User: What is the target, and where does the binder sit?

Reply: It is an unannotated protein from a freshwater metagenome, possibly just one domain. The binder, an antibody Fv, is modelled against a helical stretch and its neighbouring loops and strands.

User: Here is the target: MAPVQVRGIPVAEAFEPYLLDLVKKFKKAGIRADIDTSDDRMQKKIRNAQLEKIPYMMIVGEDDQKAGTVSFRYRNGDQKNGINVDQAIEEILLAIKNRTQI

And the starting Fv: VH: QVQLVQSGAEVKKPGASVKVSCKASGYTLTSNYINWVRQAPGQGLEWMGWILLSGGDTNYAQKVQGRVTMTADTSTSTAYMDLRSLRSDDTAVYYCARYEYDYFTDTGSGMDVWGQGTTVTVSS VL: DIVMTQTPLSLSVTPGQPASISCKSSQSLYVEGTDKFLYWYLQKPGQPPQLLIYEASNRFSGVPDRFSGSGSGTDFTLKISRVEAEDVGIYYCMQTFSKHDTFGQGTKVEIK

Predicted starting complex, target first:
């Protein structure tokens, strides 16, 4: 089974619908994406994604939902907040095309 | 500076309810949990649950599940703990305490800010 | 729920002497690369609890360097290298590994 490339992590349950819409958009762009809807706290969701070696964590909170943006945490520890969704998709697609890592 | 200020002491009869407030100010992190912790006279700390102020997610300790409701009003940055069907063994000091997780630094703060405590006395 | 067991439950210390408090969890708190789910608190007489150690080994701001935390997995230790009168109170460990936070029973530290 092909590994997940992008794991969606909502800061709270209220942001799951927005994140699900983002996951659909990433999937339509050809990115293997899913969402963590468990009731664990966020620190554990992030640790679980790291244990699974997920290269990109797509994180959304209240500010992202209000602004229509997304925040990313990369496997290498780099972070980008509140970025344009279409820009994020382009960046990840380019990284996949050029190699297996960001 | 983050501060938590709680509502005043309450005296209640068995079977009543109590609602304690916890007003937060001075936010600086991306996620804020408000924990509720109680301490019966001469006893240790007992975690009751938390609420995430952004989004309203809740999680309750098994011992109080079904009797507690934790809510928040984000416009006033105030968390509430409503404990129903009070019993004499609910007599305690009730604390609210903040926990922050900063996913940019992968740092959990612990309960780094505590309210002053609210004494709830349940007696017949 | 994860049970946190502290030993000793009470400790009487001569000023200037070291103290050591053990905290054991009923489940490992380890996730690969980190022990980030264990915290230590002090409750001084008549006060709310205050944070001493976050994420197993990091001193919180303003906490004197005579306090140190260590440990991994199921076994954690708080050490006070030289106990002072202001260190009197009840010490608690707490885990946040599961979604239900749990405290140890507390260790009362007194000056003799």
């Amino acid at each position: 089974m092909a590994p997940v490339q992008v794991r969606g992590i909502p800061v709270a349950e209220a942001f799951e619908p927005y994140l699900l819409d983002l996951v659909k958009k990433f999937k339509k762009a050809g990115i293997r994406a899913d969402i963590d809807t468990s009731d664990d706290r966020m620190q554990k969701k992030i640790r679980n994604a790291q244990l699974e070696k997920i290269p990109y964590m797509m994180i959304v909170g209240e500010d992202d939902q209000k602004a229509g943006t997304v925040s990313f945490r990369y496997r290498n520890g780099d972070q980008k907040n509140g970025i344009n969704v279409d820009q994020a998709i382009e960046e990840i697609l380019l990284a996949i095309k050029n190699r297996t890592q960001i | 500076q983050v501060q938590l200020v709680q509502s005043g002491a309450e005296v209640k009869k068995p079977g009543a309810s109590v609602k304690v407030s916890c007003k937060a100010s001075g936010y600086t992190l991306t996620s804020n949990y408000i924990n509720w912790v109680r301490q019966a006279p001469g006893q240790g700390l007992e975690w009751m649950g938390w609420i995430l102020l952004s989004g309203g997610d809740t999680n309750y300790a098994q011992k109080v599940q079904g009797r507690v409701t934790m809510t928040a009003d984000t416009s006033t940055s105030t968390a509430y703990m409503d404990l129903r069907s009070l019993r004499s063994d609910d007599t305690a000091v009730y604390y609210c305490a903040r926990y922050e997780y900063d996913y940019f630094t992968d740092t959990g703060s612990g309960m780094d800010v505590w309210g002053q405590g609210t004494t709830v006395t349940v007696s017949s | 729920d994860i049970v946190m067991t502290q030993t000793p439950l009470s400790l009487s210390v001569t000023p200037g002497q070291p103290a050591s408090i053990s905290c054991k969890s009923s489940q490992s708190l380890y996730v690969e690369g980190t022990d980030k789910f264990l915290y230590w608190y002090l409750q001084k007489p008549g006060q709310p609890p205050q944070l001493l150690i976050y994420e197993a080994s990091n001193r919180f701001s303003g906490v004197p360097d005579r306090f140190s935390g260590s440990g991994s997995g199921t076994d954690f230790t708080l050490k006070i290298s030289r106990v002072e009168a202001e260190d009197v109170g009840i010490y608690y460990c707490m885990q946040t590994f599961s979604k239900h936070d749990t405290f140890g029973q507390g260790t009362k530290v007194e000056i003799k």

What chemistry does the site offer?

Reply: On the target, Asp39 and Arg41 lead into a helix spanning Met42 to Leu51, mixing charged, polar and hydrophobic side chains. Nearby lie Val11 to Phe15, and strands carrying Ile59, Arg73, Gln79 and Asn81. Numbering is sequential along each antibody chain. All structures and outcomes here are model predictions, so experiments might show otherwise. Each round is compared with the reference, the best design so far.

User: How does heavy-chain W50D+Y99F alter recognition of the target?

Reply: Predicted recognition improves, making this the reference. Heavy-chain Trp50 rests against target Arg41, whereas Asp50 forms a salt bridge with it. Heavy-chain Phe99 lacks the hydroxyl that bonds to target Gln43, and heavy-chain Asp106 loses its salt bridge to target Arg73. Charge pairing plausibly outweighs these losses, though neither mutation is tested alone.

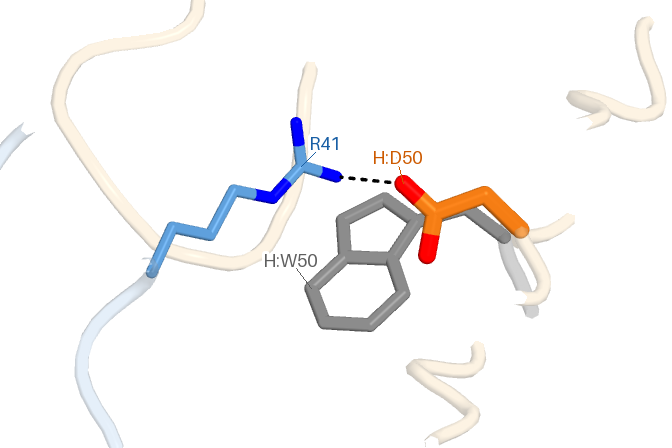
Heavy-chain W50D beside target Arg41, with the old side chain gray, the new one orange and target residues blue. These views use one predicted model apiece and draw its polar contacts as dashes; some don't hold up in repeat predictions, and the text doesn't count them.

User: Does heavy-chain Y103I reduce the binder's hold?

Reply: Yes, the predicted hold is reduced. In CDR-H3, the tyrosine lies against target Val11, Met42 and Ile59. Isoleucine keeps the latter two and adds Ile46, but loses Val11 and a backbone hydrogen bond to target Arg73. This hydrophobic patch seems to need a longer reach.

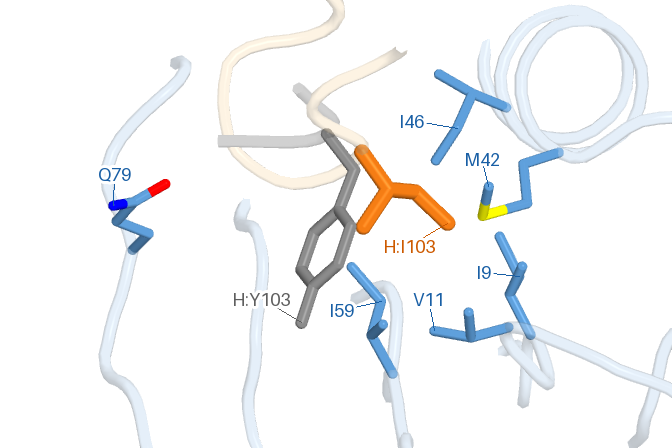
Heavy-chain Y103I among target Val11, Met42, Ile46 and Ile59.

User: True or false: with heavy-chain L52T + light-chain F37M, the binder no longer binds as well as the reference.

Reply: True, it is predicted to bind far less well. Heavy-chain Leu52 covers target Val11 and Ala12, while the smaller, polar threonine only grazes Val11. Light-chain Met37 keeps target Gln43 but trades Lys44 for Arg47. Either change could be responsible.

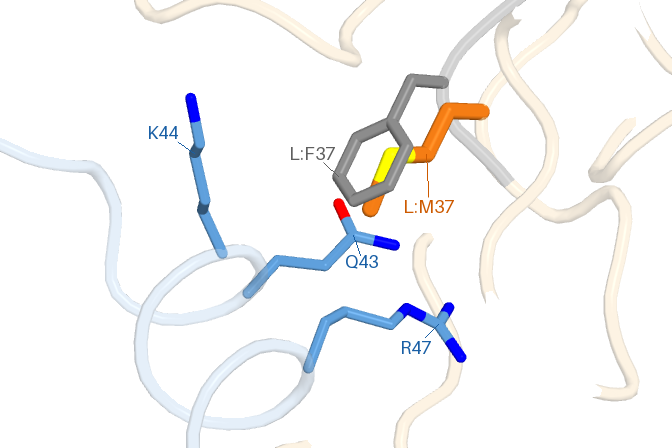
Light-chain F37M near target Gln43, Lys44 and Arg47.

User: Could light-chain F97L cost some grip?

Reply: Yes, the modelled grip loosens. The CDR-L3 phenylalanine leans on target Lys44, while leucine meets Arg47 instead, and heavy-chain Tyr103 loses its backbone bond to target Arg73. A flat ring may cradle the lysine's hydrocarbon stem better than a branched side chain.

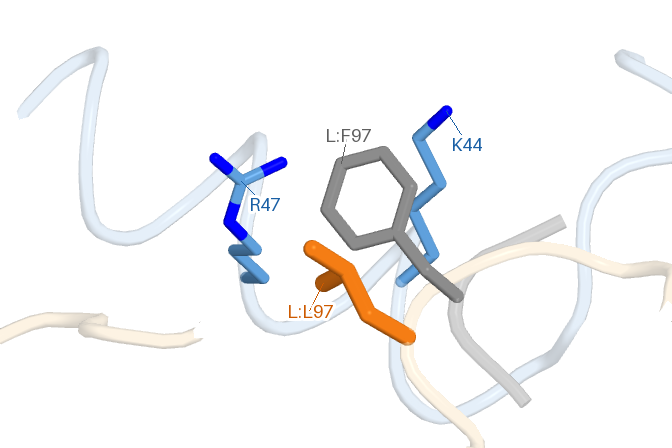
Light-chain F97L near target Lys44 and Arg47.

User: True or false: light-chain V31E+D35P would cost some binding.

Reply: False, predicted binding improves, and this becomes the reference. Light-chain Val31 touches target Arg47 and bonds to it through the backbone. Glu31 makes no lasting contact, and Pro35 only brushes that arginine where Asp35 had no stable partner. However, light-chain Tyr30 now lies against target Arg47 and Leu51, and light-chain Thr34 gains a backbone bond to Arg47. The pair apparently helps by reshaping CDR-L1.

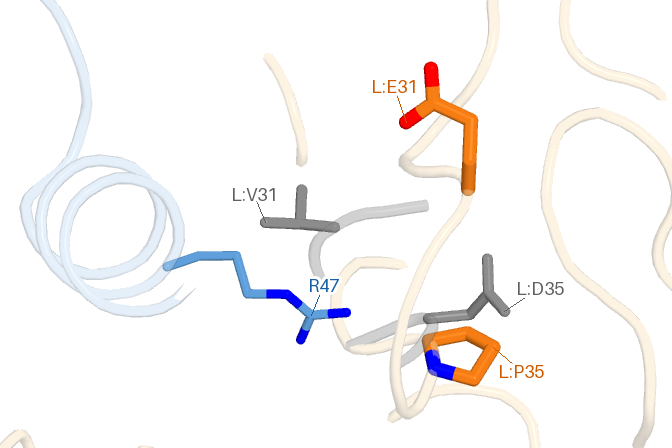
Light-chain V31E+D35P near target Arg47, with the old binder laid onto the new pose.

User: How does heavy-chain Y103G+D106N alter recognition?

Reply: Predicted recognition worsens sharply, and the binder cannot be placed reliably. Glycine removes the ring covering target Val11, Met42 and Ile59 and may make the loop floppier. Heavy-chain Asp106 only skims the target, so the tyrosine is the likelier loss, although the mutations are not separated.

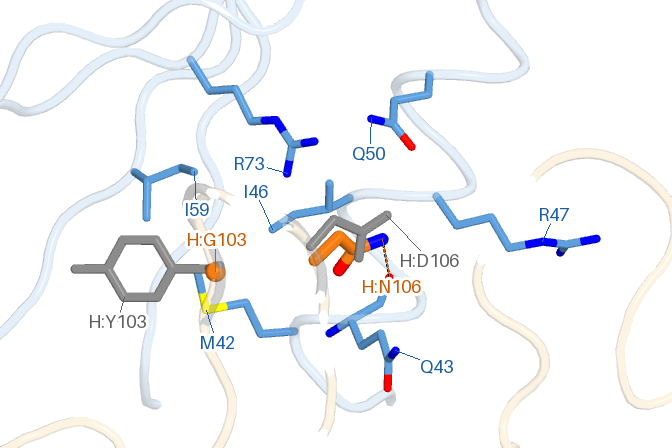
Heavy-chain Y103G+D106N with target Met42, Ile46, Ile59 and Arg73.

User: Does heavy-chain Y33F+Y101M reduce the hold?

Reply: Yes, the predicted hold is greatly reduced, again leaving the pose uncertain. In the reference, heavy-chain Tyr101 sits against target Met42, Gln43 and Ile46, while heavy-chain Tyr33 lightly meets Arg41 and Met42. Flexible methionine may be a poor substitute for a rigid ring, but the hydroxyl lost at position 33 could also matter.

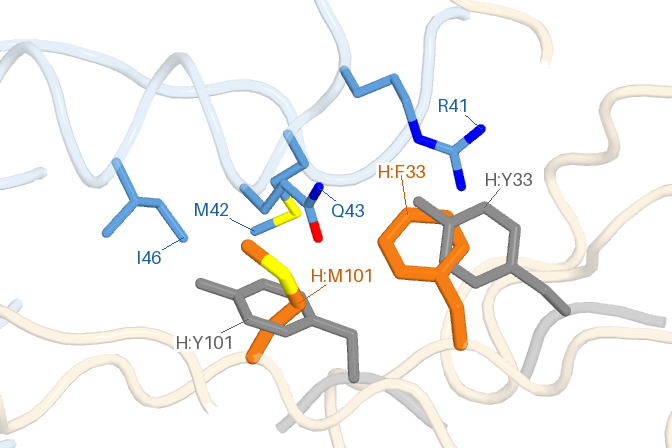
Heavy-chain Y33F+Y101M with target Arg41, Met42, Gln43 and Ile46.

User: True or false: with light-chain F37L, binding falls below the reference.

Reply: True, predicted binding falls a long way. The phenylalanine spans target Gln43, Lys44 and Arg47, and leucine holds none of them steadily. Light-chain Tyr30 also loses its contacts, despite a new salt bridge from heavy-chain Asp106 to target Arg47. The ring probably both covers the helix and supports CDR-L1.

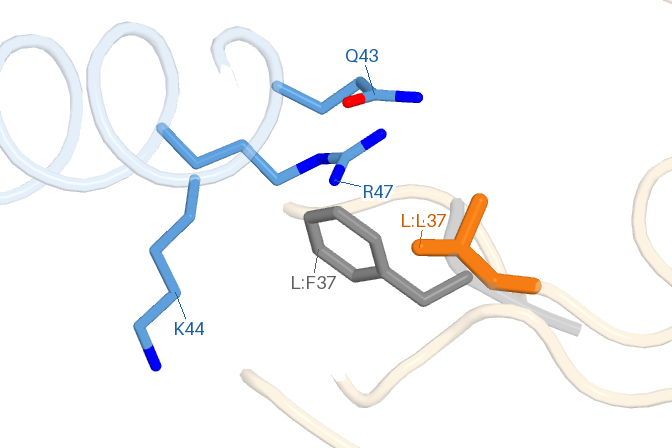
Light-chain F37L facing target Gln43, Lys44 and Arg47.

User: Could heavy-chain Y103F + light-chain D101V cost some grip?

Reply: Yes, the grip is expected to loosen. Heavy-chain Phe103 keeps target Met42 and Ile59 but, like isoleucine, misses Val11. Light-chain Asp101 forms a salt bridge with target Arg41, which uncharged valine cannot replace. Both losses are plausible causes.

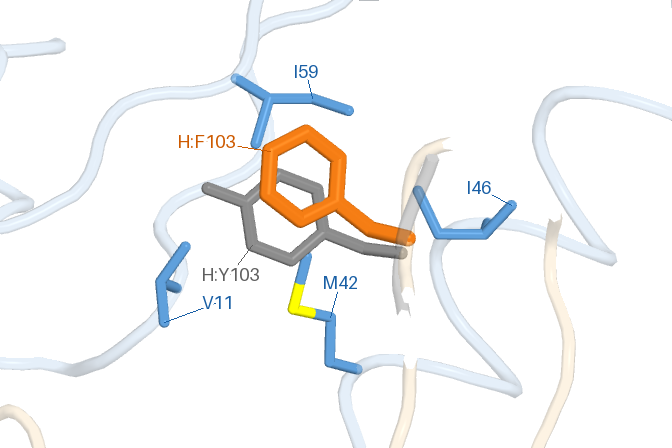
Heavy-chain Y103F near target Val11, Met42, Ile46 and Ile59.

User: True or false: heavy-chain D57G+F104I would cost some binding.

Reply: True, much predicted binding is lost. Heavy-chain Asp57 touches target Ala12 and bonds to the backbone of Glu13. Glycine relieves the closeness of like charges but gives up those contacts. Heavy-chain Phe104 rests on target Ser71, Gln79 and Asn81, a polar surface that isoleucine hardly reaches. The blame cannot be divided.

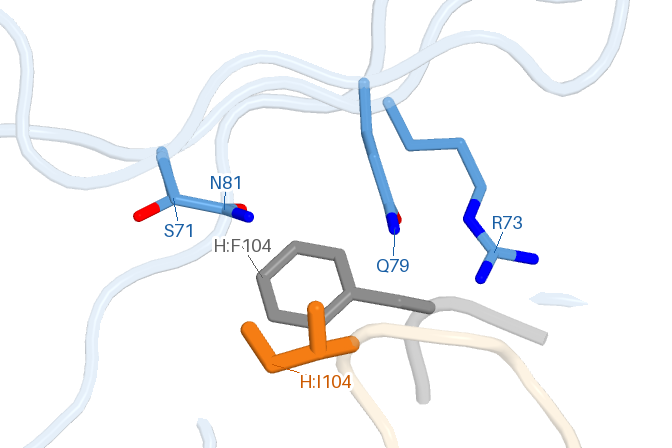
Heavy-chain F104I near target Ser71, Arg73, Gln79 and Asn81.

User: How does heavy-chain G55P alter recognition?

Reply: Predicted recognition becomes much worse. Proline presses against target Ala12, Ala14 and Phe15, which glycine only skims, while light-chain Glu55 loses a hydrogen bond to target Gln43. The contacts do not readily explain so large a drop. CDR-H2 may need a backbone shape that glycine allows.

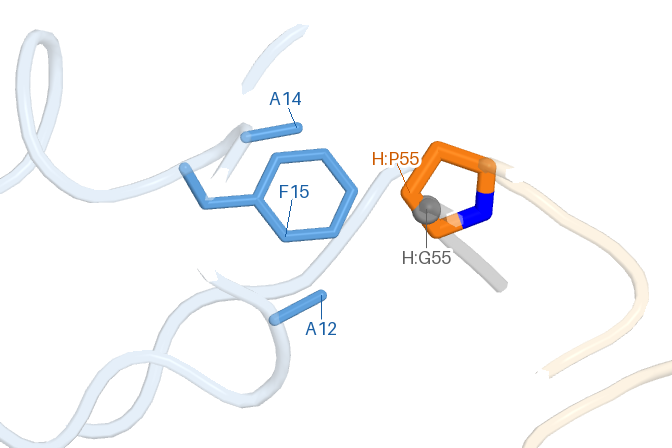
Heavy-chain G55P beside target Ala12, Ala14 and Phe15.

User: Does light-chain F37I reduce the hold?

Reply: Yes, the modelled hold is far weaker. Isoleucine leaves target Gln43 and Lys44 and only grazes Arg47. As with leucine, light-chain Tyr30 and Thr34 lose their reference contacts, and a new salt bridge to target Arg47, here from light-chain Glu31, does not compensate. Hydrophobicity without the ring seems insufficient.

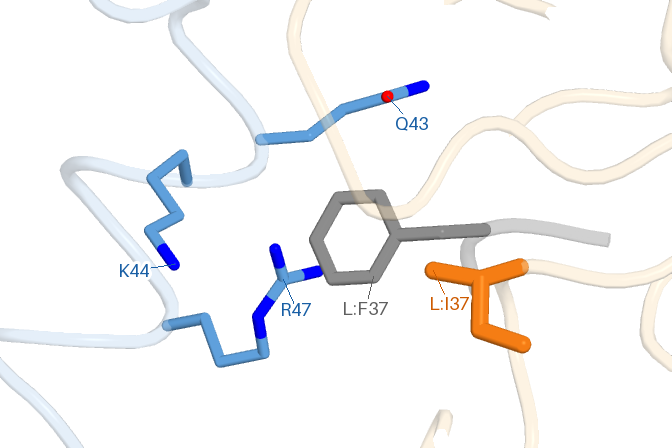
Light-chain F37I facing target Gln43, Lys44 and Arg47.

User: True or false: with heavy-chain N59W + light-chain E32I, the binder no longer binds as well.

Reply: False, it is predicted to bind about as well, so the reference stays. Heavy-chain Trp59 covers target Arg41, which asparagine only brushes, and bonds to the backbone of Asp39. Light-chain Ile32 keeps the backbone bond to target Arg47 and adds contact with Gln50 and Leu51, but light-chain Tyr30 leaves Arg47. Gains and losses may cancel.

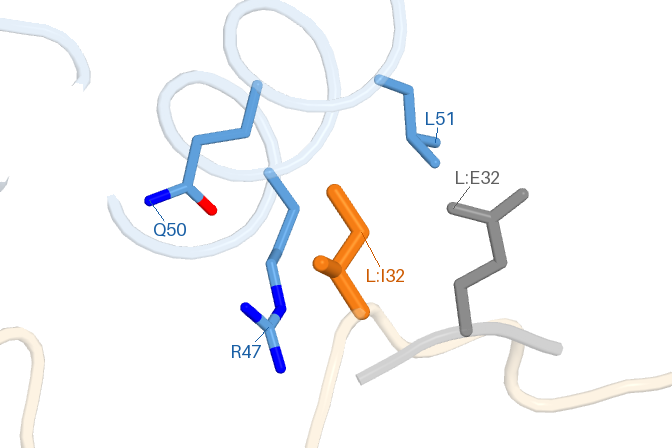
Light-chain E32I near target Arg47, Gln50 and Leu51, with the old binder laid onto the new pose.

User: Could heavy-chain G55W + light-chain K36E cost some grip?

Reply: Yes, the predicted grip loosens greatly. The pose shifts, putting heavy-chain Trp55 against target Met42, Ile59, Ser71 and Gln79 and taking heavy-chain Asp57 away from Ala12 and Glu13. Light-chain Glu36 loses the lysine's faint contact with target Gln43 and Arg47. Tryptophan may not fit where glycine sits, though the charge reversal could contribute.

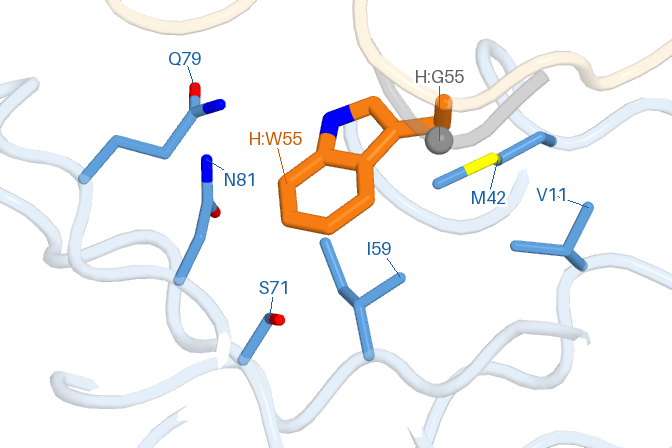
Heavy-chain G55W near target Met42, Ile59, Ser71 and Gln79, with the old binder laid onto the new pose.

User: True or false: heavy-chain D106I would cost some binding.

Reply: True, predicted binding drops. Aspartate lightly touches target Gln43, Ile46, Gln50 and Arg73. Isoleucine sits more closely against Ile46 and Arg73, but light-chain Tyr30 loses target Arg47 and light-chain Glu55 loses Gln43. This largely polar, positive neighbourhood may prefer an acid.

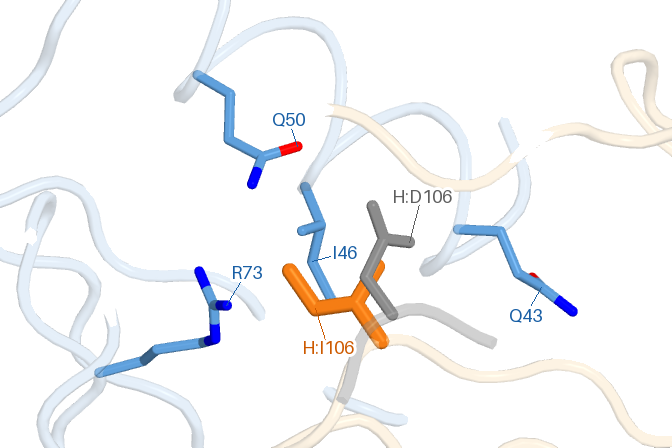
Heavy-chain D106I among target Gln43, Ile46, Gln50 and Arg73.

User: How does heavy-chain F104N alter recognition?

Reply: Predicted recognition improves, and this becomes the reference. The ring's contact with target Ser71, Gln79 and Asn81 gives way to a hydrogen bond with Asn81. An amide plausibly suits this polar strand surface better than a hydrophobic group, which also fits the earlier result involving isoleucine.

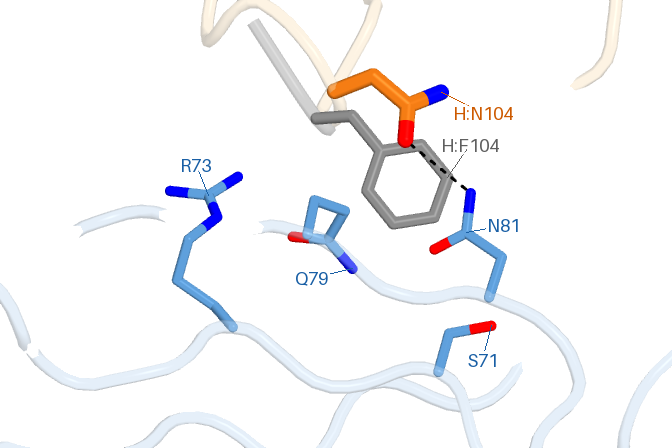
Heavy-chain F104N near target Ser71, Arg73, Gln79 and Asn81.

User: Does heavy-chain Y101S reduce the hold?

Reply: Yes, the predicted hold falls steeply. Serine keeps none of the tyrosine's contact with target Met42, Gln43 and Ile46, and new interactions elsewhere do not make up for it. Tested alone this time, the position appears to need a large ring against the helix.

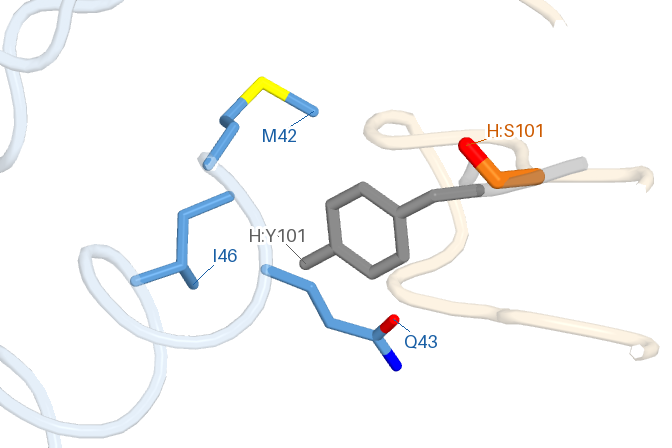
Heavy-chain Y101S facing target Met42, Gln43 and Ile46.

User: True or false: with heavy-chain S54Y, binding falls below the reference.

Reply: True, it is predicted to bind less well. Serine lies just within reach of target Val11, Ala12, Phe15 and Glu62. Tyrosine only grazes Ala12, and heavy-chain Leu52 loses target Val11. The added bulk may push CDR-H2 out of position.

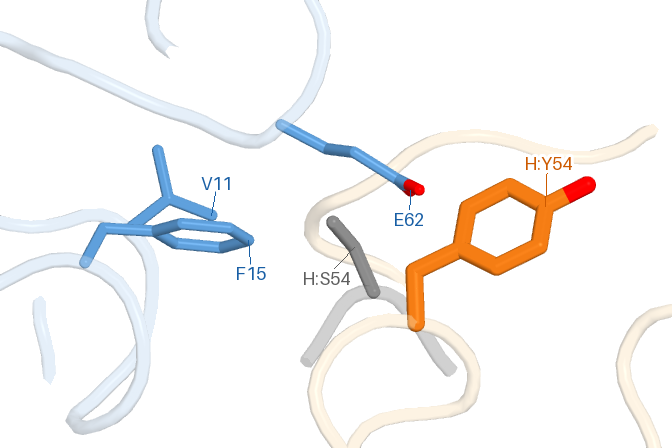
Heavy-chain S54Y near target Val11, Phe15 and Glu62.

User: Which design comes out best?

Reply: The one carrying heavy-chain W50D+Y99F+F104N and light-chain V31E+D35P. It is predicted to bind far better than the start, with a confidently modelled interface.

Its sequences are: VH: QVQLVQSGAEVKKPGASVKVSCKASGYTLTSNYINWVRQAPGQGLEWMGDILLSGGDTNYAQKVQGRVTMTADTSTSTAYMDLRSLRSDDTAVYYCARFEYDYNTDTGSGMDVWGQGTTVTVSS VL: DIVMTQTPLSLSVTPGQPASISCKSSQSLYEEGTPKFLYWYLQKPGQPPQLLIYEASNRFSGVPDRFSGSGSGTDFTLKISRVEAEDVGIYYCMQTFSKHDTFGQGTKVEIK

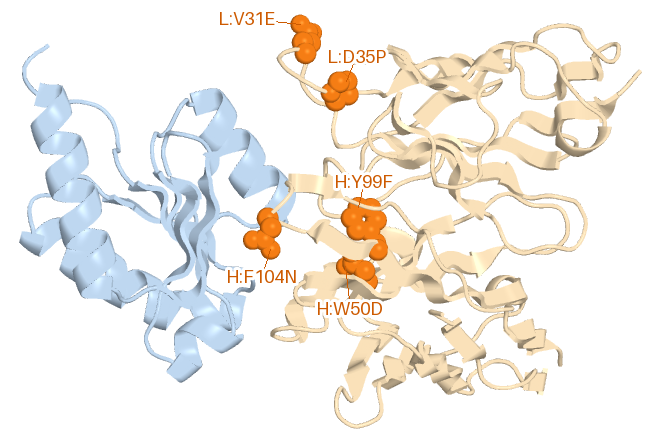
The final complex, with the target pale blue, the binder pale orange and side chains that differ from the start as orange spheres.

User: So what does this target want from a binder?

Reply: The predictions favor aromatic rings along the target helix: heavy-chain Tyr101 and Tyr103 around Met42, Ile46 and Ile59, and light-chain Phe37, Phe97 and Tyr30 along Gln43, Lys44, Arg47 and Leu51.

Around those rings, they favor matched polar partners. Acids at heavy-chain 50 and light-chain 101 flank target Arg41, light-chain Lys99 pairs with target Asp39, and an amide at heavy-chain 104 meets target Asn81. The best design also keeps heavy-chain Leu52 and Asp57 against the target's Val11 to Glu13 stretch, although neither is tested alone.

They disfavor replacing the tested helix-facing rings with aliphatic or small side chains, enlarging heavy-chain Ser54 or Gly55, and putting isoleucine in place of heavy-chain Asp106. Extra contact at one position is a poor guide when other contacts slip in exchange.